# Side-chain swaps in a minibinder against an Aquitalea zinc-binding protein

The target is a zinc-binding protein from Aquitalea involved in type VI secretion, and the sequence used here may be one domain of it.

Target sequence: MRFVIRQGCRITGRGEVVEGMVDGPTLLGIPVSFIGAKVRCDVCNRIGVIAMAGPRGTLGQNNIKGKTLALSGDLVLCRCPVHPRLIHDCQEWQVAT

The site is built mostly from strands and loops, and it mixes hydrophobic side chains, accessible backbone groups and basic residues. A helical minibinder of 93 residues meets it mainly through its third and fourth helices.

Starting design: QNIFERFEREARRSPEAAERFGERVMRRVGRRQARGNEIGQIIVETLFQVIFEGGDEEQLEIFREFMEDYGIDFEEVARIALRMRRIYLRVRQ

Predicted starting complex, target first:
């Protein structure tokens, strides 16, 4: 089970998902995030992007408004030697993987 | 029959067929480019998806940096993904 990531979610190490879908769904009032969205990494002081890591479940569940949903455990491509992973902050929207 | 002709056939059948075939192409390109590097595979597959969904220039520049670090040919991956996007939009508009 993997959970949908929304703007403001933390990452392993230090950092925050800073980008959510424009005109897309929200999760308890906060925009959901997507593959390729920007993440601020406070360890290496870079803006990185969310990368697809791990299984994504059935088709349809992962593509909303032409974007692929970011899920818990997805990687952040930044300059850290060990790439951070996304941490969900809400369990109300989960994807069966 | 080349991958773009096969992709066009799948895209004419349905959006779901295009997605399934596109994922196969994406994974195969990743295996060729990443040569067993797991992070490299993730980078290629993600770039492919971002381009197919219409990613912006800032996103693409970040990927270019990472691909250089992993010895992956950004232009080759981007060319394939862009052509598949162009076919999809033409067929499904």
């Amino acid at each position: 089970m993997r959970f949908v990531i929304r703007q403001g979610c933390r990452i392993t190490g230090r950092g925050e998902v800073v980008e959510g879908m424009v005109d897309g769904p929200t999760l308890l009032g906060i925009p959901v995030s997507f593959i390729g969205a920007k993440v601020r990494c406070d360890v290496c002081n870079r803006i990185g992007v969310i990368a697809m890591a791990g299984p994504r479940g059935t088709l349809g569940q992962n593509n909303i408004k032409g974007k692929t949903l970011a899920l818990s455990g997805d990687l952040v491509l930044c300059r850290c030697p060990v790439h951070p992973r996304l941490i969900h902050d809400c369990q109300e929207w989960q994807v069966a993987t | 029959q080349n991958i773009f002709e096969r992709f066009e056939r799948e895209a004419r059948r349905s959006p779901e067929a295009a997605e399934r075939f596109g994922e196969r192409v994406m994974r195969r390109v990743g295996r060729r480019q990443a040569r067993g590097n797991e992070i490299g595979q993730i980078i290629v597959e993600t770039l492919f998806q971002v381009i197919f969904e219409g990613g912006d220039e800032e996103q693409l520049e970040i990927f270019r940096e990472f691909m250089e670090d992993y010895g992956i040919d950004f232009e080759e991956v981007a060319r394939i993904a862009l052509r598949m996007r162009r076919i999809y939009l033409r067929v499904r508009q």

Every structure described below is a computer model, and every gain, loss or lack of change is likewise calculated rather than measured. Each variant makes one swap in the working design, meaning the best binder so far.

## Glu65 to Gln

Swapping binder Glu65 to Gln is predicted to diminish binding sharply. In the starting design, this helix 4 glutamate forms salt bridges with target Arg46 and Arg79. Glutamine has a similar shape but no charge, and the variant cannot be placed reliably on the target. The likely reason is that a neutral amide is a weak substitute for a carboxylate between these arginines.

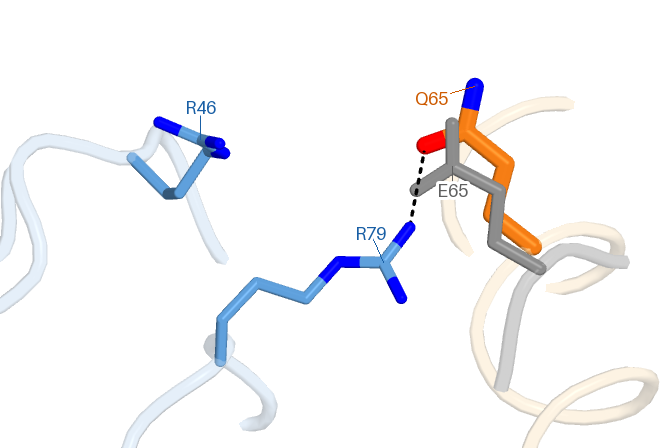
Glu65 to Gln beside target Arg46 and Arg79, with the old side chain in gray, the new one in orange and target residues in blue. These views use one predicted model apiece and draw its polar contacts as dashes; the text counts only contacts that most of the models share.

## Gln59 to Glu

With Gln59 changed to Glu, the binder badly underperforms the starting design in silico. The glutamine, on helix 4, hydrogen bonds to the backbone of target Gly36, whereas the variant has no dependable binding geometry. An amide can donate a hydrogen bond and a carboxylate cannot, so the swap plausibly leaves a backbone carbonyl without its partner.

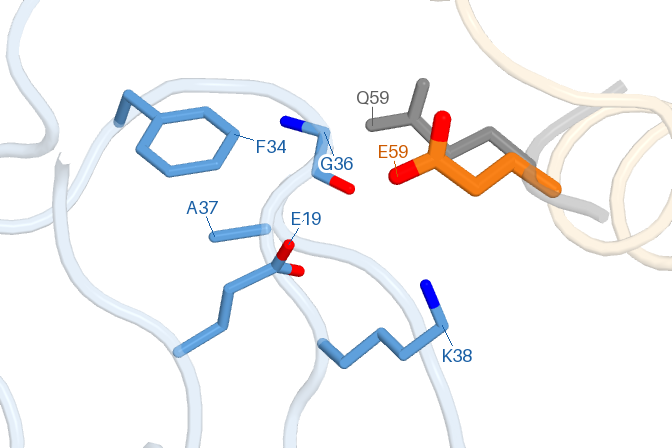
Gln59 to Glu, with target Glu19, Phe34, Gly36, Ala37 and Lys38.

## Ile43 to Gln

Ile43 to Gln is predicted to diminish binding. Both side chains reach from helix 3 to target Leu77, and binder Phe66 even gains a contact with target Gly48. Keeping a contact does not preserve its quality, though: a polar amide is probably a poorer neighbor for leucine than a hydrocarbon is.

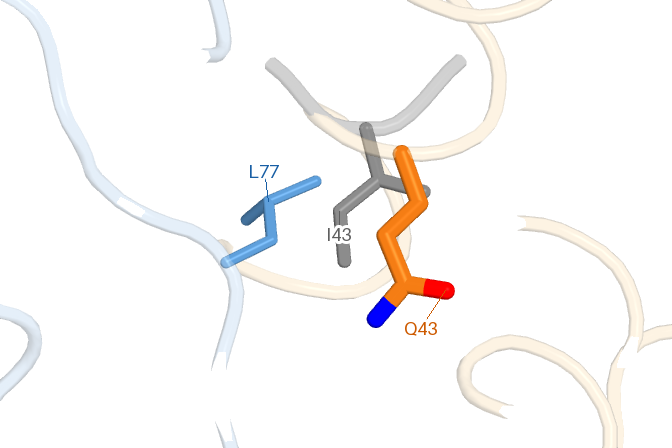
Ile43 to Gln next to target Leu77.

## Ile42 to Asp

Changing Ile42 to Asp leaves predicted binding about where it was. The isoleucine on helix 3 rests against target Leu75, while the aspartate lies against target Met52 instead. Tolerance of such different chemistry suggests that the Leu75 contact contributes little. The starting sequence remains the working design.

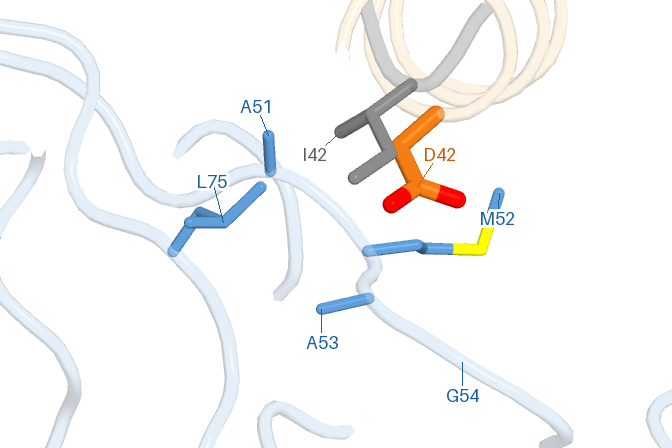
Ile42 to Asp among target Ala51, Met52, Ala53, Gly54 and Leu75.

## Thr46 to Val

The Thr46 to Val variant underperforms by a wide margin in silico. From helix 3, the threonine sits against target Ala51 and hydrogen bonds to the backbone of target Met52. Valine is nearly the same size, with a methyl in place of the hydroxyl, yet no convincing complex emerges. That points to the hydrogen bond as the important feature.

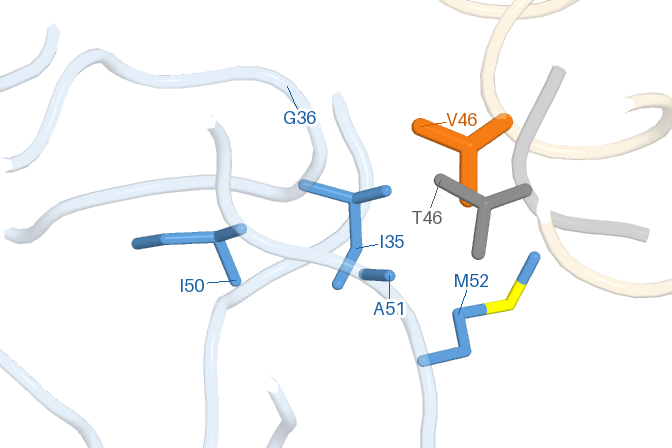
Thr46 to Val, with target Ile35, Gly36, Ile50, Ala51 and Met52.

## Gly54 to Arg

Gly54 to Arg is predicted to diminish binding greatly. This binder loop glycine only grazes target Lys67, and the arginine finds no consistent partner, so direct contacts do not explain the drop. The loop may need glycine's backbone freedom, or a positive charge may be unwelcome near the lysine.

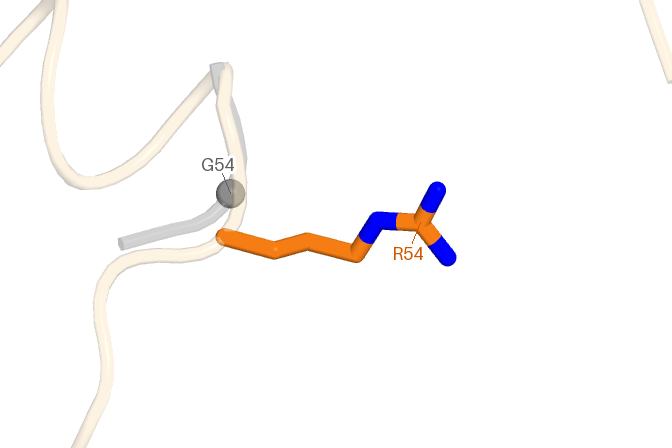
Gly54 to Arg, with no target residue close enough to be drawn.

## Gln59 to Asp

Swapping Gln59 to Asp gives a variant that falls far short of the working design in silico. Where glutamine hydrogen bonds to the target's Gly36 backbone, aspartate leaves the binder's whole placement uncertain. Both acids fare poorly despite their different lengths, which implicates the lost donor, the added negative charge, or both.

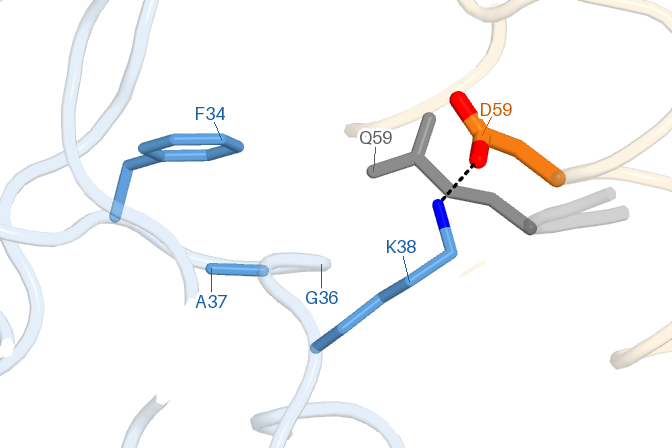
Gln59 to Asp near target Phe34, Gly36, Ala37 and Lys38.

## Phe66 to Ile

Phe66 to Ile is predicted to boost binding, and this variant becomes the working design. The helix 4 phenylalanine touches target Leu77, Cys78 and His83, while isoleucine in this model keeps only Leu77. Binder Asp56 also comes close to target Glu19, a like-charge pairing that would not be expected to help. The contacts offer no clear explanation, although a smaller aliphatic group may let the helix settle more comfortably.

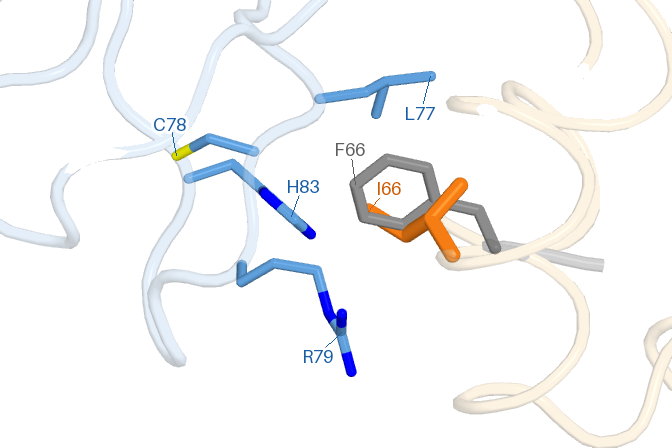
Phe66 to Ile, with target Leu77, Cys78, Arg79 and His83.

## Ala17 to Ser

Ala17 to Ser makes no appreciable difference in silico, so alanine stays. Neither residue has a lasting contact with the target from this position on helix 2, which fits the neutral result. Elsewhere, binder Ile62 loses its contact with target Gly48 at no evident cost.

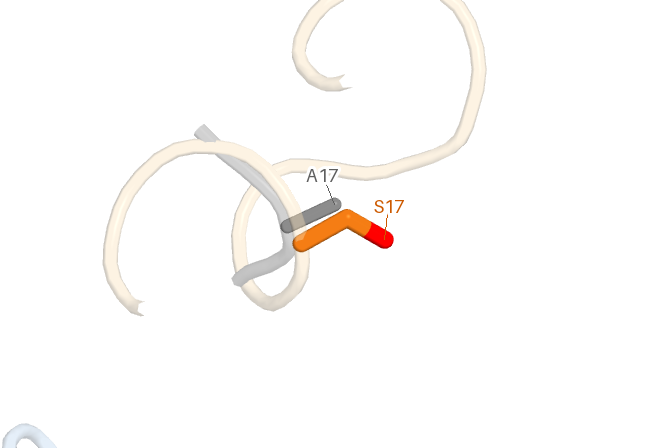
Ala17 to Ser, with no target residue near enough to show.

## Ile42 to Ala

Trimming Ile42 to Ala has essentially no effect on predicted binding, and the swap is not kept. Alanine gives up the packing against target Leu75, merely brushing it and Met52. Meanwhile, binder Glu53 gains packing against target Thr68, binder Asp56 is no longer near target Glu19, and binder Ile62 loses target Gly48. As with aspartate, the result suggests that position 42 is permissive.

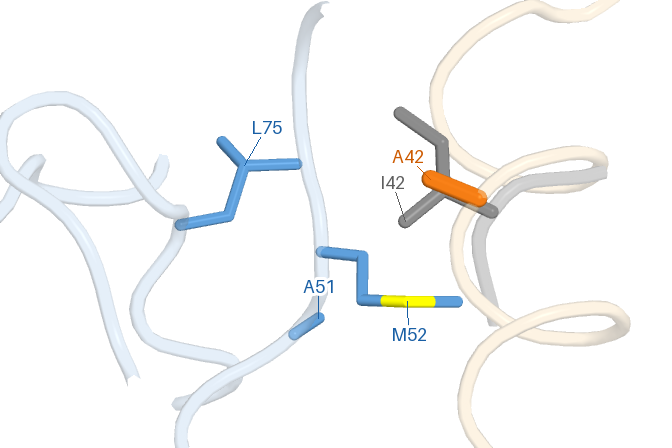
Ile42 to Ala beside target Ala51, Met52 and Leu75.

## Glu58 to Ser

The Glu58 to Ser variant outperforms the working design in silico, so Ser58 is carried forward alongside Ile66. The helix 4 glutamate lies against target Lys38 and forms a salt bridge with it. Serine hydrogen bonds to that lysine instead, and a salt bridge from binder Asp56 to Lys38 also disappears.

Losing salt bridges need not hurt, since exposed ones often barely repay the cost of shedding water and immobilizing long side chains. A short, neutral residue may engage this lysine more cheaply.

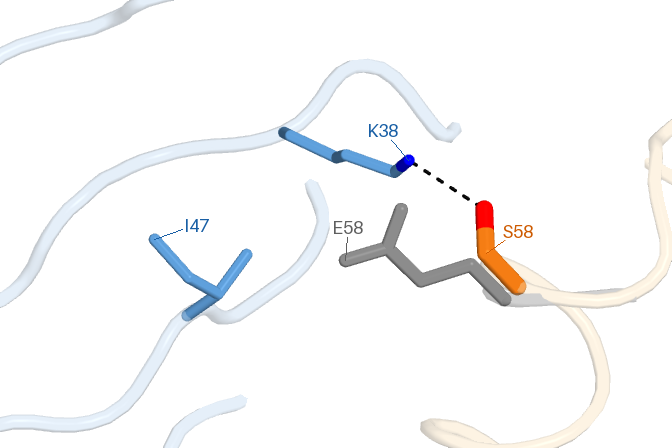
Glu58 to Ser, with target Lys38 and Ile47.

## Asp69 to Asn

Changing Asp69 to Asn is predicted to diminish binding severely. The aspartate on helix 4 forms a salt bridge with target Arg79, and with the neutral amide there is no trustworthy model of the complex. This echoes Glu65 to Gln and suggests that negative charge matters around Arg79.

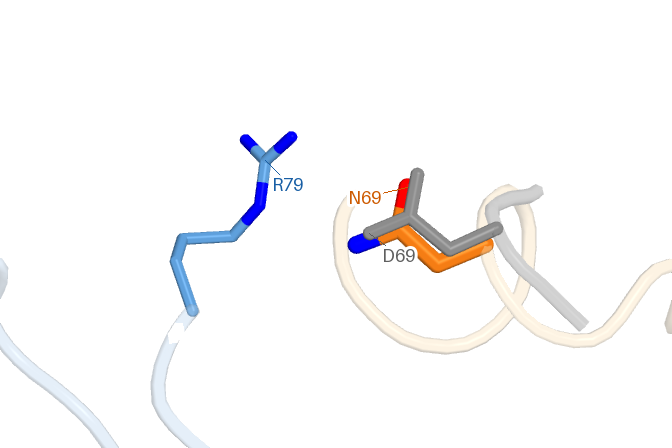
Asp69 to Asn beside target Arg79.

## Ile66 to Val

Ile66 to Val performs on a par with the working design in silico. In that design's current model, isoleucine touches target Leu77 and Cys78. Valine retains just Leu77, while binder Glu19 picks up target Leu59. A modest branched side chain against Leu77 appears sufficient, but with no clear gain, Ile66 remains.

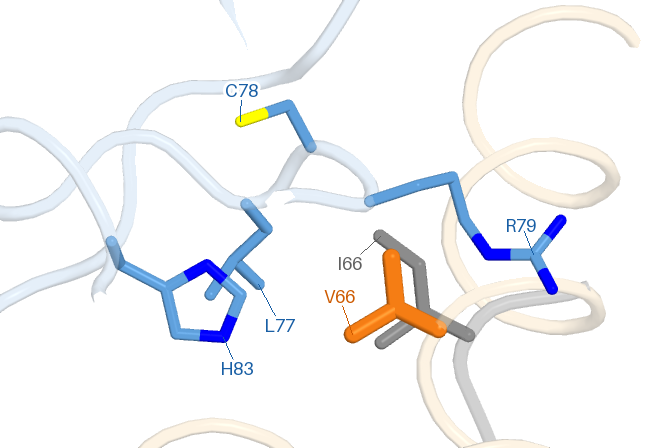
Ile66 to Val among target Leu77, Cys78, Arg79 and His83.

## Thr46 to Phe

With Thr46 swapped to Phe, the binder underperforms dramatically in silico. Threonine's fit against target Ala51 and its hydrogen bond to the Met52 backbone give way to an uncertain docking arrangement. Like valine, phenylalanine lacks the hydroxyl, and its ring is probably also too bulky for so close an approach to the target's main chain.

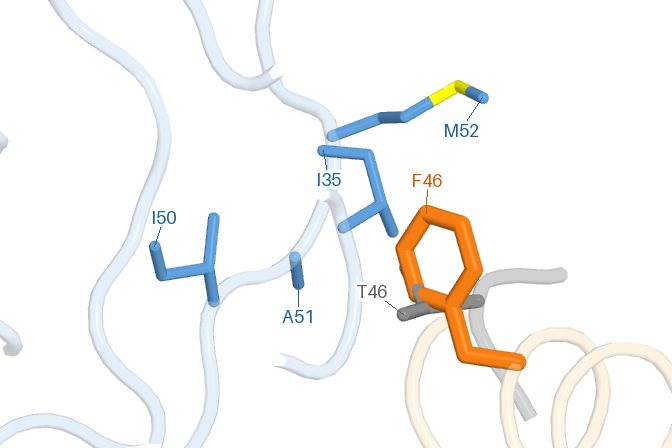
Thr46 to Phe, with target Ile35, Ile50, Ala51 and Met52.

## Asp69 to Ala

Asp69 to Ala is predicted to diminish binding, so the aspartate stays. The salt bridge to target Arg79 is lost, and alanine makes no stable contact of its own. New packing of binder Glu19 and Gln49 against target Leu59, and of binder Glu65 against Arg79, does not make up the difference. Lost charge would account for both setbacks at position 69, though it does not explain why alanine costs less than asparagine.

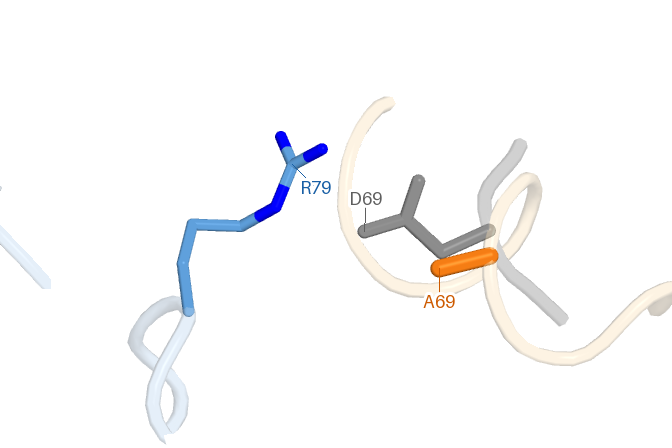
Asp69 to Ala next to target Arg79.

## Thr46 to Ser

Thr46 to Ser is predicted to boost binding, and the swap joins the working design. Serine preserves both the contact with target Ala51 and the hydrogen bond to the Met52 backbone. Further packing appears between binder Glu19 and target Leu59, binder Ile42 and target Ala53, and binder Glu53 and target Thr68. Taken with valine and phenylalanine, this suggests that the hydroxyl is what counts, and that dropping the methyl lets helix 3 sit more snugly.

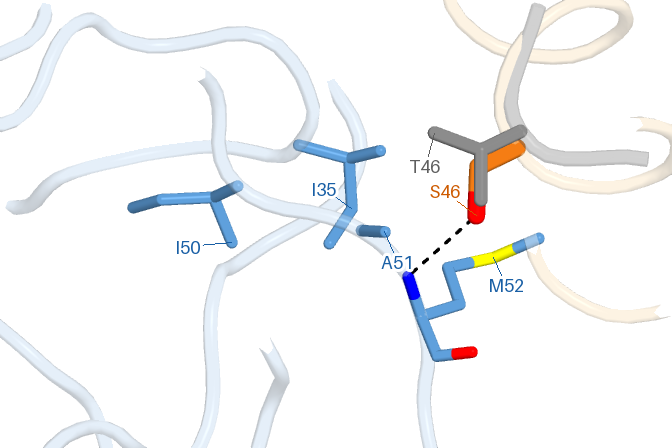
Thr46 to Ser, with target Ile35, Ile50, Ala51 and Met52.

## The resulting design

The best design overall combines Phe66 to Ile, Glu58 to Ser and Thr46 to Ser. It far outperforms the starting design in silico, and its interface is predicted with confidence.

Final sequence: QNIFERFEREARRSPEAAERFGERVMRRVGRRQARGNEIGQIIVESLFQVIFEGGDESQLEIFREIMEDYGIDFEEVARIALRMRRIYLRVRQ

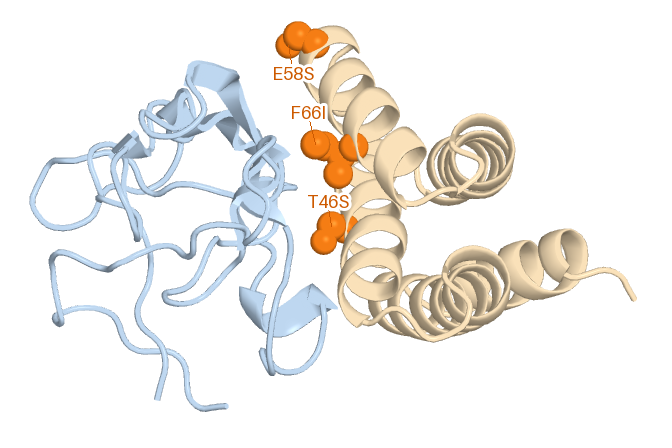
The whole final complex, with the target in pale blue, the binder in pale orange and the side chains that differ from the start as orange spheres.

## What this target wants from a binder

The predictions favor well-matched polar groups facing the target's backbone. Binder position 46 does best with a small hydroxyl side chain reaching target Met52, and position 59 with glutamine reaching target Gly36. They also favor an acid at position 69, opposite target Arg79. Binder Glu65 is worth keeping too, although it was tested only in the starting design and its salt bridges are absent from the final model. Opposite target Lys38, by contrast, serine is preferred over glutamate at position 58.

Around target Leu77, the preference is for aliphatic side chains: isoleucine at binder position 43, and isoleucine or valine at 66. Binder Val50, Ile62 and Phe63 extend the hydrophobic contact, while Gln49 and Glu53 hydrogen bond to target Thr68 and binder Tyr70 to target His83, but none of these was varied. Binder positions 17 and 42 tolerate the swaps tried.

In the binder, the models argue against hydrophobic replacements at 46, acids at 59, neutralizing 65 or 69, a polar amide at 43, and arginine in place of the loop glycine at 54.